# A nanobody against a bAvd-like domain

## The starting design

The target is a bAvd-like domain-containing protein from Chloroflexota, and the sequence may be just one domain of it.

Target: MNESPVFTRTYDLLLWLIPQVQGFPRAYRFSLSERIQNIALDFQDQLIAAGKSRASQRQTHLRQADVRLEQLRLWMRFARDQKLISVPQYEHFARMVTETGNCLGGWIKDEMGSK

Starting nanobody (VHH, 118 residues): QVQLVESGGGLVQPGGSLRLSCAASGFTFSSAVMNWYRQVPGQGLEWVTSIVGDGRTRYADSVKGRFTVSRDNPKSTVSLQMNSLKPEDTGVYYCMALEITRGIKSHWGQGTQVTVSS

Predicted complex (target, then binder):
């Protein structure tokens, strides 16, 4: 696993997040729960691909990761509003995503400024 | 065949303690995230705690400071020490093993009843 903070924070996010959504009622298993889990895994996959890519391909993977992170925010907020997760659980999620997003934003900025 | 068997549930007075155990077989225990959930009467399933293969733990706010999760990888067991029990801790406690390899696989136990009542 890479030493970069974004990879470490993403893995920790997954280890916390997936157990939470696995506890959703059965009615949500093949809809909201599955969607959140797939977005979270895709986010990690895009970061790994960015780490293994250069130039325009890396930038593409980083943009795709940024999209997945925003989708994750949206669907987890929806889960909170549906009472599938508690307000304190959402607040913990939000802190983890903010920290991860700061790392991703820094990486994106570095790639845009590379000359 | 994957199997998770919970034990250690029972009746206890408020303020008391119980230790739950979950015996696992049929998968690579040391790499799985082990979880405890509870089904409280009149409420949905609630996540209680997680323990990663490397020993890192996470707890729901409602149980922090009262519950301690641990694992014994050689014996393929996970335990939940529950102290300072309250009536609201009453429920069926489930062990769940989460494998994140080529996908997400979750394995659930049958549950053990915990009743906190005077």
């Amino acid at each position: 696993m890479n030493e970069s903070p974004v990879f470490t924070r993403t893995y920790d996010l997954l280890l916390w997040l997936i157990p939470q959504v696995q506890g959703f009622p059965r009615a949500y298993r093949f809809s909201l729960s599955e969607r959140i889990q797939n977005i979270a895994l895709d986010f990690q996959d895009q970061l790994i691909a960015a780490g293994k890519s250069r130039a325009s391909q890396r930038q593409t993977h980083l943009r795709q990761a940024d999209v997945r992170l925003e989708q994750l925010r949206l669907w987890m907020r929806f889960a909170r509003d549906q009472k599938l997760i508690s307000v304190p659980q959402y607040e913990h999620f939000a802190r983890m995503v903010t920290e991860t997003g700061n790392c991703l934003g820094g990486w994106i900025k570095d790639e845009m400024g590379s000359k | 065949q994957v199997q998770l068997v919970e034990s250690g549930g029972g009746l206890v007075q408020p303020g008391g303690s119980l230790r739950l155990s979950c015996a696992a077989s049929g998968f690579t225990f040391s790499s799985a995230v082990m979880n405890w959930y509870r089904q409280v009467p009149g409420q949905g399933l609630e996540w209680v705690t997680s323990i990663v293969g490397d020993g890192r733990t996470r707890y729901a706010d409602s149980v922090k400071g009262r519950f301690t999760v641990s694992r014994d990888n050689p014996k393929s067991t996970v335990s939940l020490q529950m102290n300072s029990l309250k009536p609201e801790d009453t429920g069926v406690y489930y062990c769940m093993a989460l494998e994140i390899t080529r996908g997400i696989k979750s394995h659930w136990g049958q549950g053990t009843q915990v009743t906190v009542s005077s």

Residues are numbered sequentially along each chain, without an antibody numbering scheme. Every structure and outcome here is a computed prediction, not an experimental measurement.

The nanobody sits on a helical surface. From CDR2, Arg56 forms a salt bridge with target Asp12, while Val52 and Arg58 lie against target Leu15 and Trp16. CDR1 Asn35 meets target Pro19. Framework Tyr37 hydrogen-bonds to that proline's backbone and touches target Gly23, and framework Trp47 rests on target Gln20. From CDR3, Leu98, Ile100 and Ile104 gather around target Ile18, while Met96 and Ser106 meet target Gln22.

Each step mutates the working design, the best so far, and is compared with it.

## Around target Ile18 and Pro19

Step 1 makes p.Ile100Val, and the modelled interface deteriorates sharply. Binder Ile100 lies against target Ile18, whereas the valine variant has no reliable placement on the target. Valine is one carbon shorter, which may leave this hydrophobic patch underfilled.

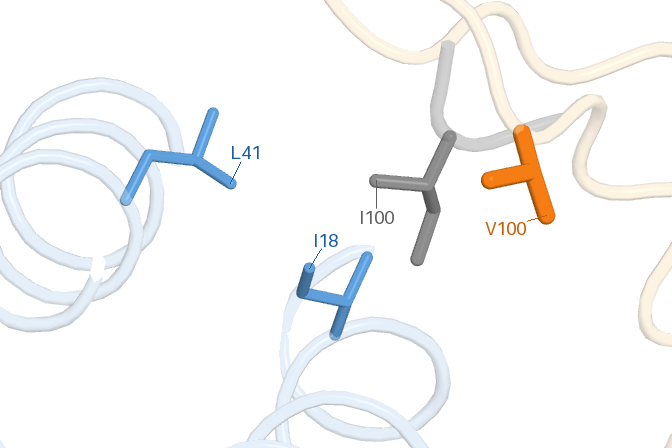
p.Ile100Val, laid onto the working design's pose near target Ile18 and Leu41, with the old side chain gray, the new one orange and target residues blue. Dashes in these pictures mark polar contacts in a single prediction; a bond that most other predictions lack is treated as absent in the text.

Step 2, p.Asn35Ile, is computed to be strongly unfavorable. Binder Asn35 rests on target Pro19, and with isoleucine the complex becomes uncertain. A hydrophobic group might seem to suit a proline ring, but a branch so near the backbone may not fit here.

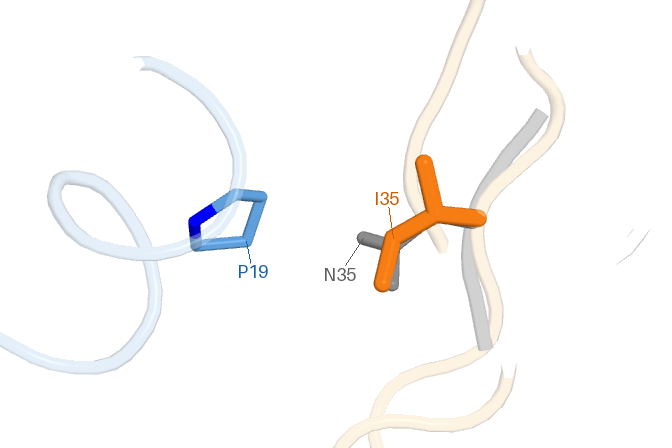
p.Asn35Ile beside target Pro19.

Step 3 combines p.Arg56Lys + p.Met96Ile + p.Ile104Val, and the modelled interface deteriorates greatly. The original side chains supply the bridge to target Asp12, a contact with Gln22, and packing on Ile18, Gln37 and Leu41, respectively. The variant cannot be placed with confidence, and this step cannot single out a cause.

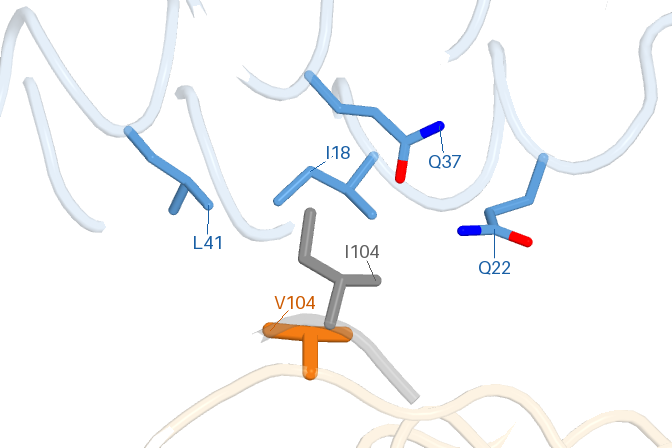
p.Ile104Val, laid onto the working design's pose near target Ile18, Gln22, Gln37 and Leu41.

In step 4, p.Ser50Ala is computed to be highly unfavorable. CDR2 Ser50 only grazes target Pro19, yet removing its hydroxyl leaves no dependable pose. So light a contact does not explain the loss. The working design is still the starting sequence.

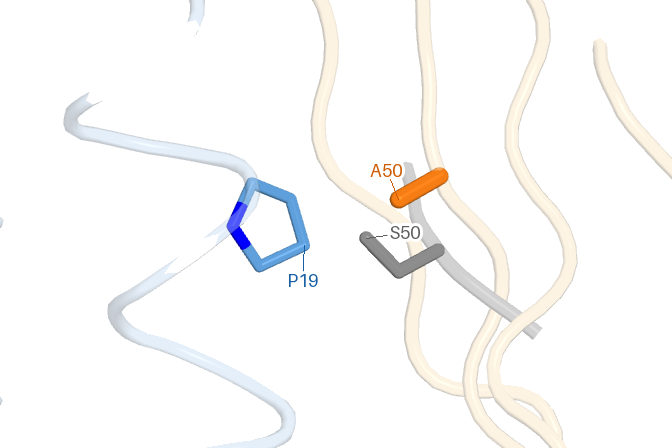
p.Ser50Ala beside target Pro19.

## CDR2 beside target Trp16

With p.Arg58Val in step 5, the modelled interface improves. Binder Arg58 lies against target Trp16, which valine hardly reaches. Elsewhere, binder Leu98 gains contact with target Gln22 and binder Tyr37 loses Gly23. The contacts offer no clear explanation, though an uncharged side chain may suit this nonpolar spot. Val58 enters the working design.

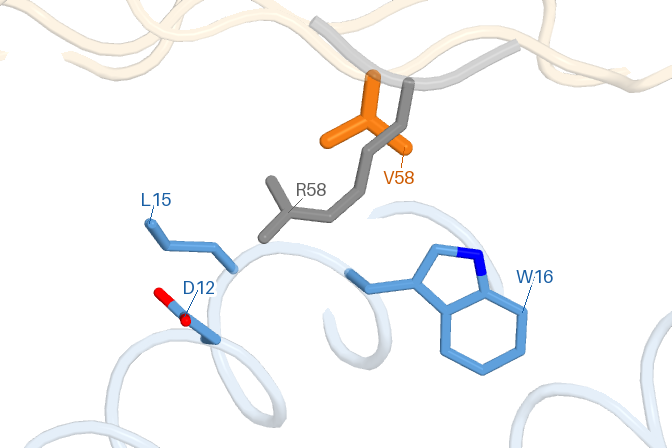
p.Arg58Val with target Asp12, Leu15 and Trp16.

Step 6 follows with p.Val58Leu, which is computed to be favorable. The longer leucine packs against both target Leu15 and Trp16, binder Tyr37 recovers target Gly23, and binder Trp47 picks up Pro19. Leucine probably restores reach without bringing back the charge. Leu58 is carried forward.

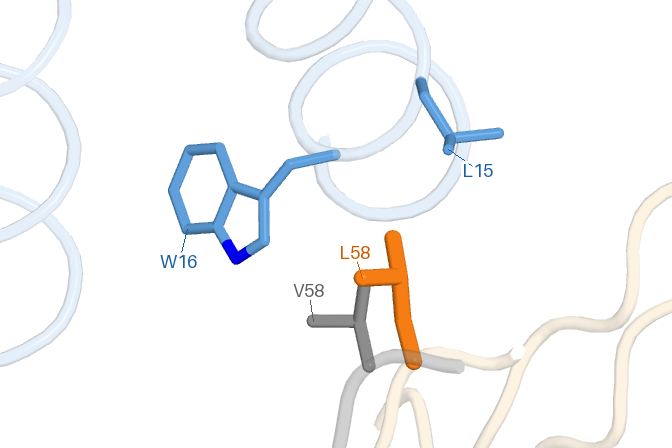
p.Val58Leu with target Leu15 and Trp16.

## CDR3 at target Gln22, Gln37 and Leu41

Step 7 introduces p.Ile104Leu, and the modelled interface deteriorates. Leucine keeps isoleucine's contacts with target Ile18 and Leu41 but misses Gln37, and binder Trp47 comes off target Pro19. The two side chains are isomers, so the position of the branch seems to matter. Ile104 stays.

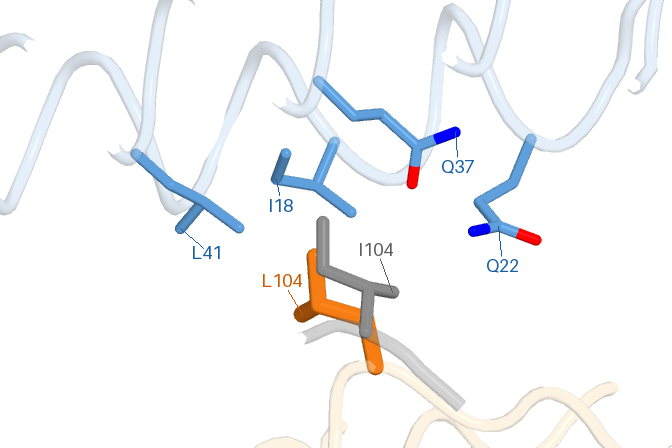
p.Ile104Leu with target Ile18, Gln22, Gln37 and Leu41.

In step 8, p.Ser106Pro is computed to be unfavorable. Binder Ser106 hydrogen-bonds to target Gln22, while proline only leans on it. Binder Tyr37 also loses target Gly23, and binder Ile104 loses Gln37. The missing bond and a stiffer backbone could both contribute, and serine is retained.

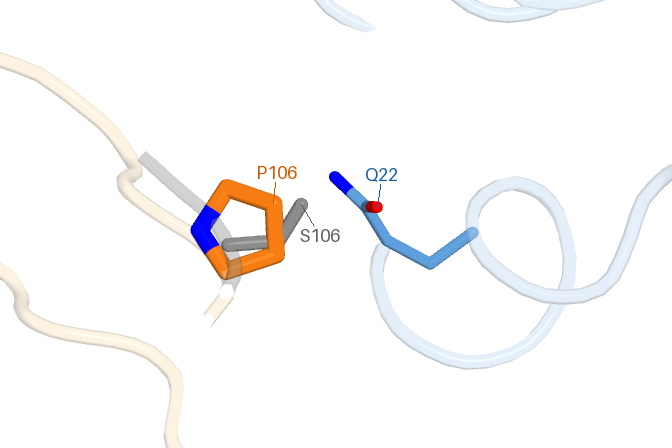
p.Ser106Pro beside target Gln22.

## Facing target Asp12 and Leu15

Step 9 makes p.Arg56Glu, and the modelled interface deteriorates severely. In the working design, Arg56 rests on target Tyr11 as well as pairing with Asp12. Glutamate puts a negative charge next to that aspartate, probably turning attraction into repulsion, and binder Tyr37 loses target Gly23.

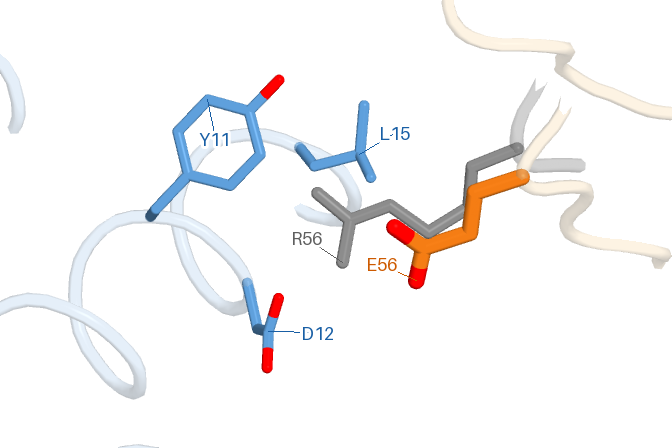
p.Arg56Glu with target Tyr11, Asp12 and Leu15.

The mutation in step 10, p.Arg56Thr, is computed to be strongly unfavorable. Short, neutral threonine holds no lasting contact with the target. With no repulsion involved, giving up the Asp12 bridge and Tyr11 packing appears costly in itself.

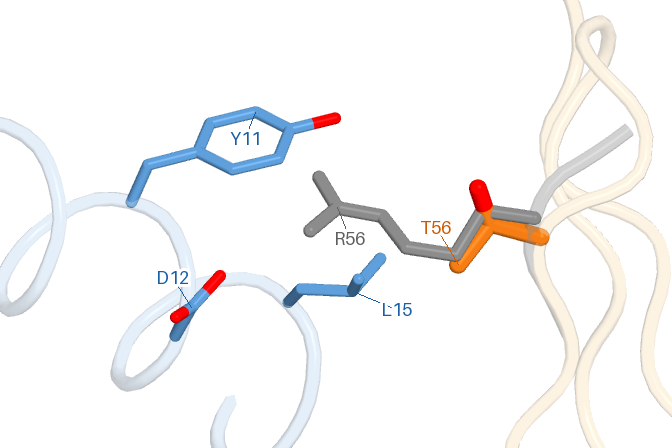
p.Arg56Thr with target Tyr11, Asp12 and Leu15.

Step 11 combines p.Arg56Lys + p.Thr101Gly + p.Lys105Ile, and the modelled interface is essentially unchanged. Lysine keeps the bridge to target Asp12 and lies against Leu15 instead of Tyr11. CDR3 positions 101 and 105 make no stable target contact before or after. Keeping the positive charge may be enough, but none of these mutations is adopted at this step.

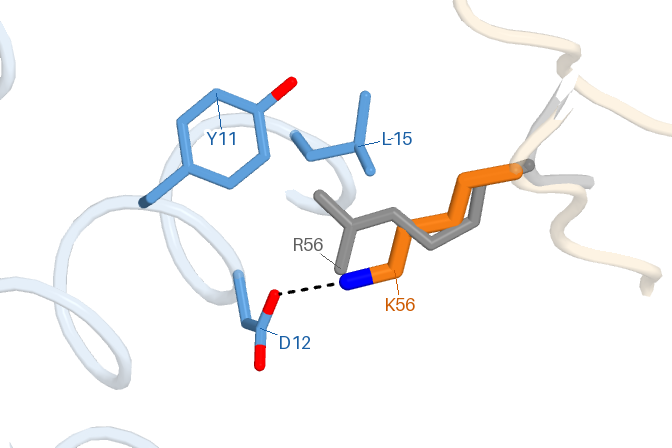
p.Arg56Lys with target Tyr11, Asp12 and Leu15.

In step 12, p.Val33Met is computed to be about neutral. CDR1 Val33 touches target Leu15, and methionine extends to Pro19 as well, while binder Trp47 loses its own contact with that proline. The gain and loss may cancel. Val33 remains.

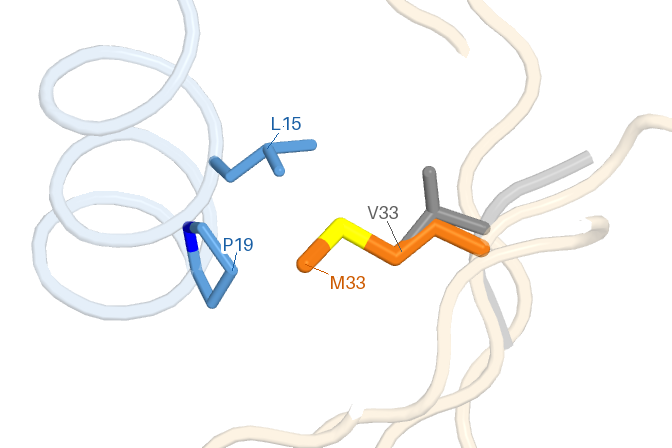
p.Val33Met with target Leu15 and Pro19.

## The CDR2 and CDR3 sides of the site

With p.Ser106Tyr in step 13, the modelled interface deteriorates sharply. Serine's hydrogen bond to target Gln22 gives way to an uncertain complex. Tyrosine also has a hydroxyl, but carries it on a bulky ring, probably too far out to serve the same purpose.

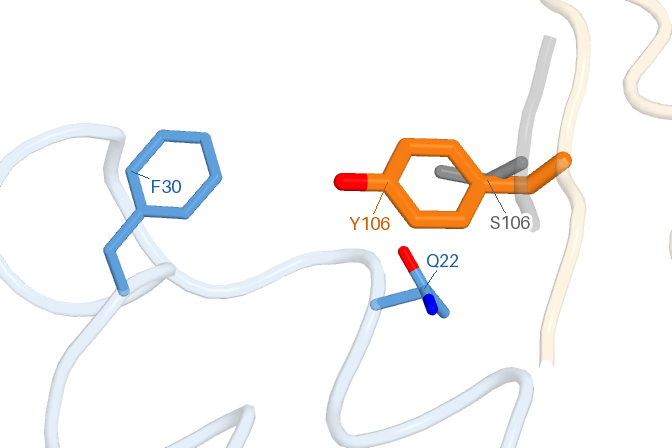
p.Ser106Tyr with target Gln22 and Phe30.

Step 14, p.Arg56Ser, is computed to be highly unfavorable. Arginine's contacts with target Tyr11 and Asp12 disappear, and serine forms no persistent replacement. As with threonine, a small hydroxyl group seems to lack the necessary reach and charge.

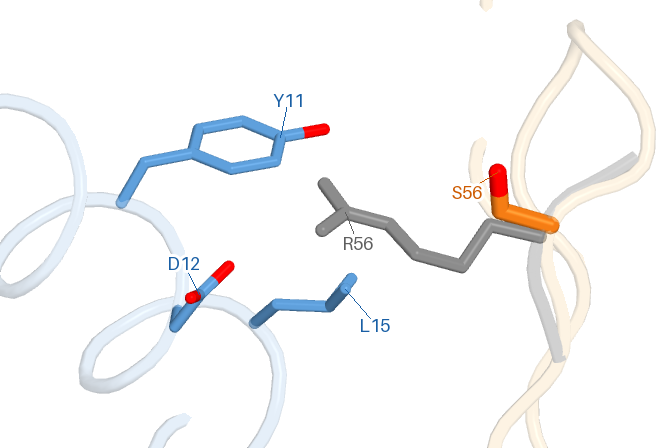
p.Arg56Ser with target Tyr11, Asp12 and Leu15.

Step 15 makes p.Arg56Trp, and the modelled interface deteriorates greatly. No trustworthy pose emerges. Tryptophan could in principle pack against target Tyr11, but it cannot form a salt bridge with Asp12, which suggests that bulk is no substitute for charge.

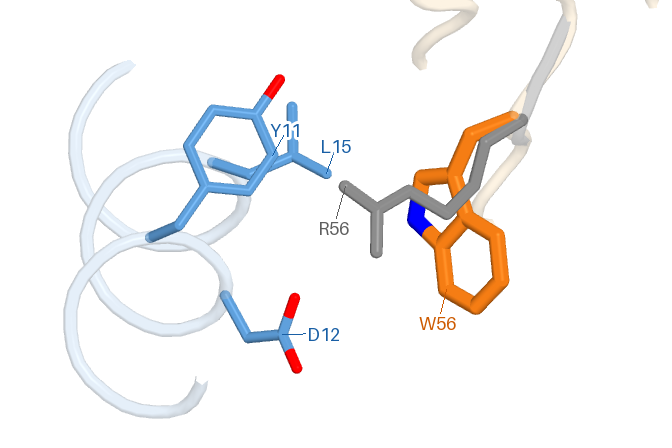
p.Arg56Trp, laid onto the working design's pose near target Tyr11, Asp12 and Leu15.

In step 16, p.Ile104Met is computed to be strongly unfavorable. Like leucine, methionine holds target Ile18 and Leu41 but drops Gln37, and this time binder Tyr37 loses target Gly23. Isoleucine's compact, beta-branched shape appears to fit best, though the contacts do not show why methionine costs more than leucine. The working design remains that of step 6.

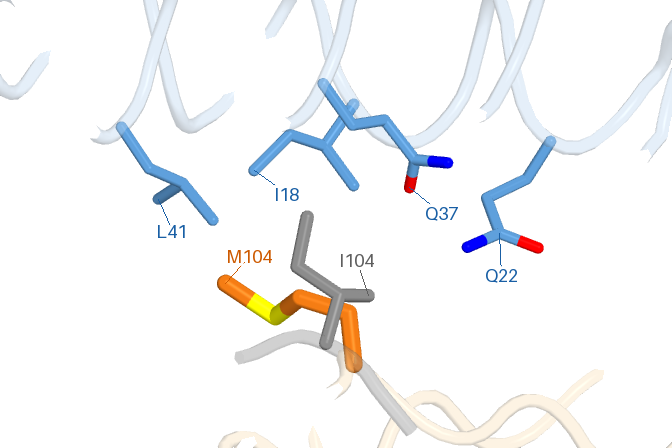
p.Ile104Met with target Ile18, Gln22, Gln37 and Leu41.

Step 17 combines p.Val52Thr + p.Thr101Gly + p.Lys105Ile, and the modelled interface improves. Binder Thr52 rests on target Leu15 just as valine does, with a hydroxyl in place of a methyl. Positions 101 and 105 again have no stable target contact. The contacts do not explain the gain, and since p.Val52Thr is not tested alone, credit belongs to the combination. All three mutations join the working design.

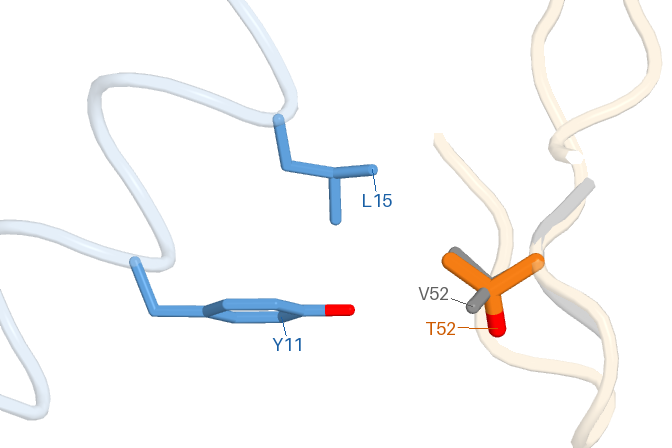
p.Val52Thr with target Tyr11 and Leu15.

With p.Gly103Leu + p.Ile104Pro + p.Ser106Asp in step 18, the modelled interface deteriorates severely. Beforehand, binder Gly103 brushes target Leu41, Ile104 packs against target Ile18, Gln37 and Leu41, and Ser106 bonds to target Gln22. Afterwards the placement is unreliable. Added bulk, a constrained backbone and a new charge arrive together, so their effects cannot be separated.

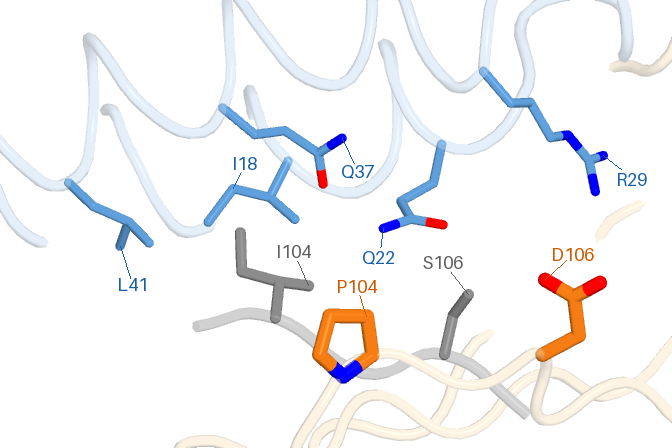
p.Ile104Pro + p.Ser106Asp, laid onto the working design's pose near target Ile18, Gln22, Arg29, Gln37 and Leu41.

Step 19 makes p.Arg56Lys alone, and it is computed to be roughly neutral. Lysine again preserves the bridge to target Asp12 and trades Tyr11 for Leu15. This supports charge as the main requirement, and suggests that the loss in step 3 involves the accompanying CDR3 mutations. Arg56 stays.

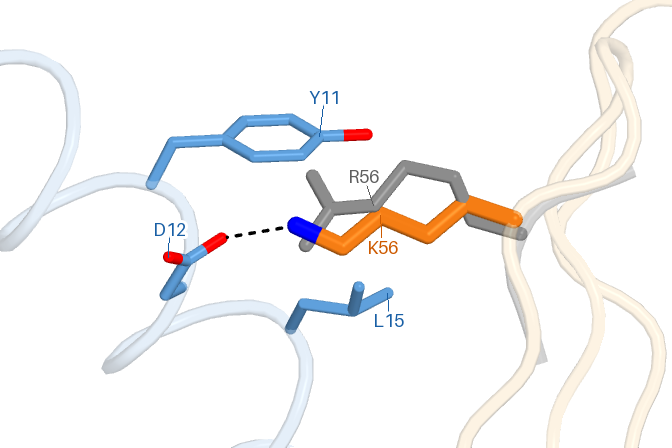
p.Arg56Lys with target Tyr11, Asp12 and Leu15.

## What this target wants from a binder

The best design is that of step 17, carrying p.Val52Thr + p.Arg58Leu + p.Thr101Gly + p.Lys105Ile relative to the start. Its modelled interface is greatly improved and is predicted with confidence.

Final nanobody: QVQLVESGGGLVQPGGSLRLSCAASGFTFSSAVMNWYRQVPGQGLEWVTSITGDGRTLYADSVKGRFTVSRDNPKSTVSLQMNSLKPEDTGVYYCMALEIGRGIISHWGQGTQVTVSS

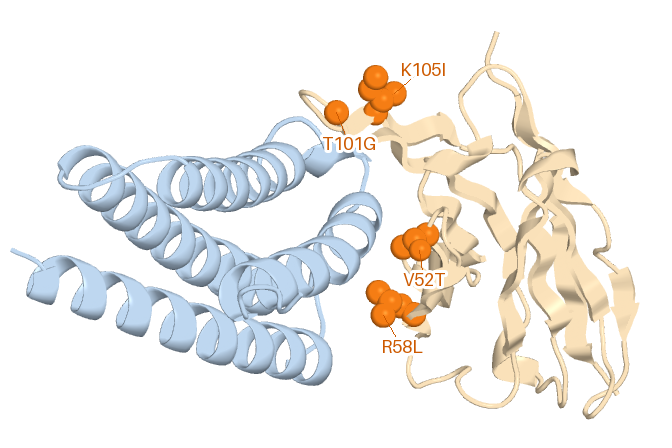
The whole final complex, with the target pale blue, the binder pale orange and side chains that differ from the start as orange spheres.

The predictions favor a long, positively charged side chain at binder position 56, arginine or lysine, opposite target Asp12. Beside it they favor leucine at 58, covering target Leu15 and Trp16. Binder Val33 and Thr52 also meet Leu15, with methionine tolerated at 33 and Thr52 supported only together with Gly101 and Ile105.

In the middle of the site, binder Tyr37 bonds to the backbone of target Pro19, Trp47 covers Pro19 and Gln20, and Met96 and Leu98 meet Gln22, though none of these is varied alone. In CDR3 the predictions favor isoleucine at 104, spanning target Ile18, Gln37 and Leu41, and a small hydrogen-bonding serine at 106 for target Gln22.

The predictions disfavor acidic or neutral replacements at binder position 56, and proline or tyrosine at 106. They also caution against modest-looking swaps: leucine or methionine for Ile104, valine for Ile100, alanine for Ser50 and isoleucine for Asn35. On this surface, side-chain shape appears to matter as well as hydrophobicity.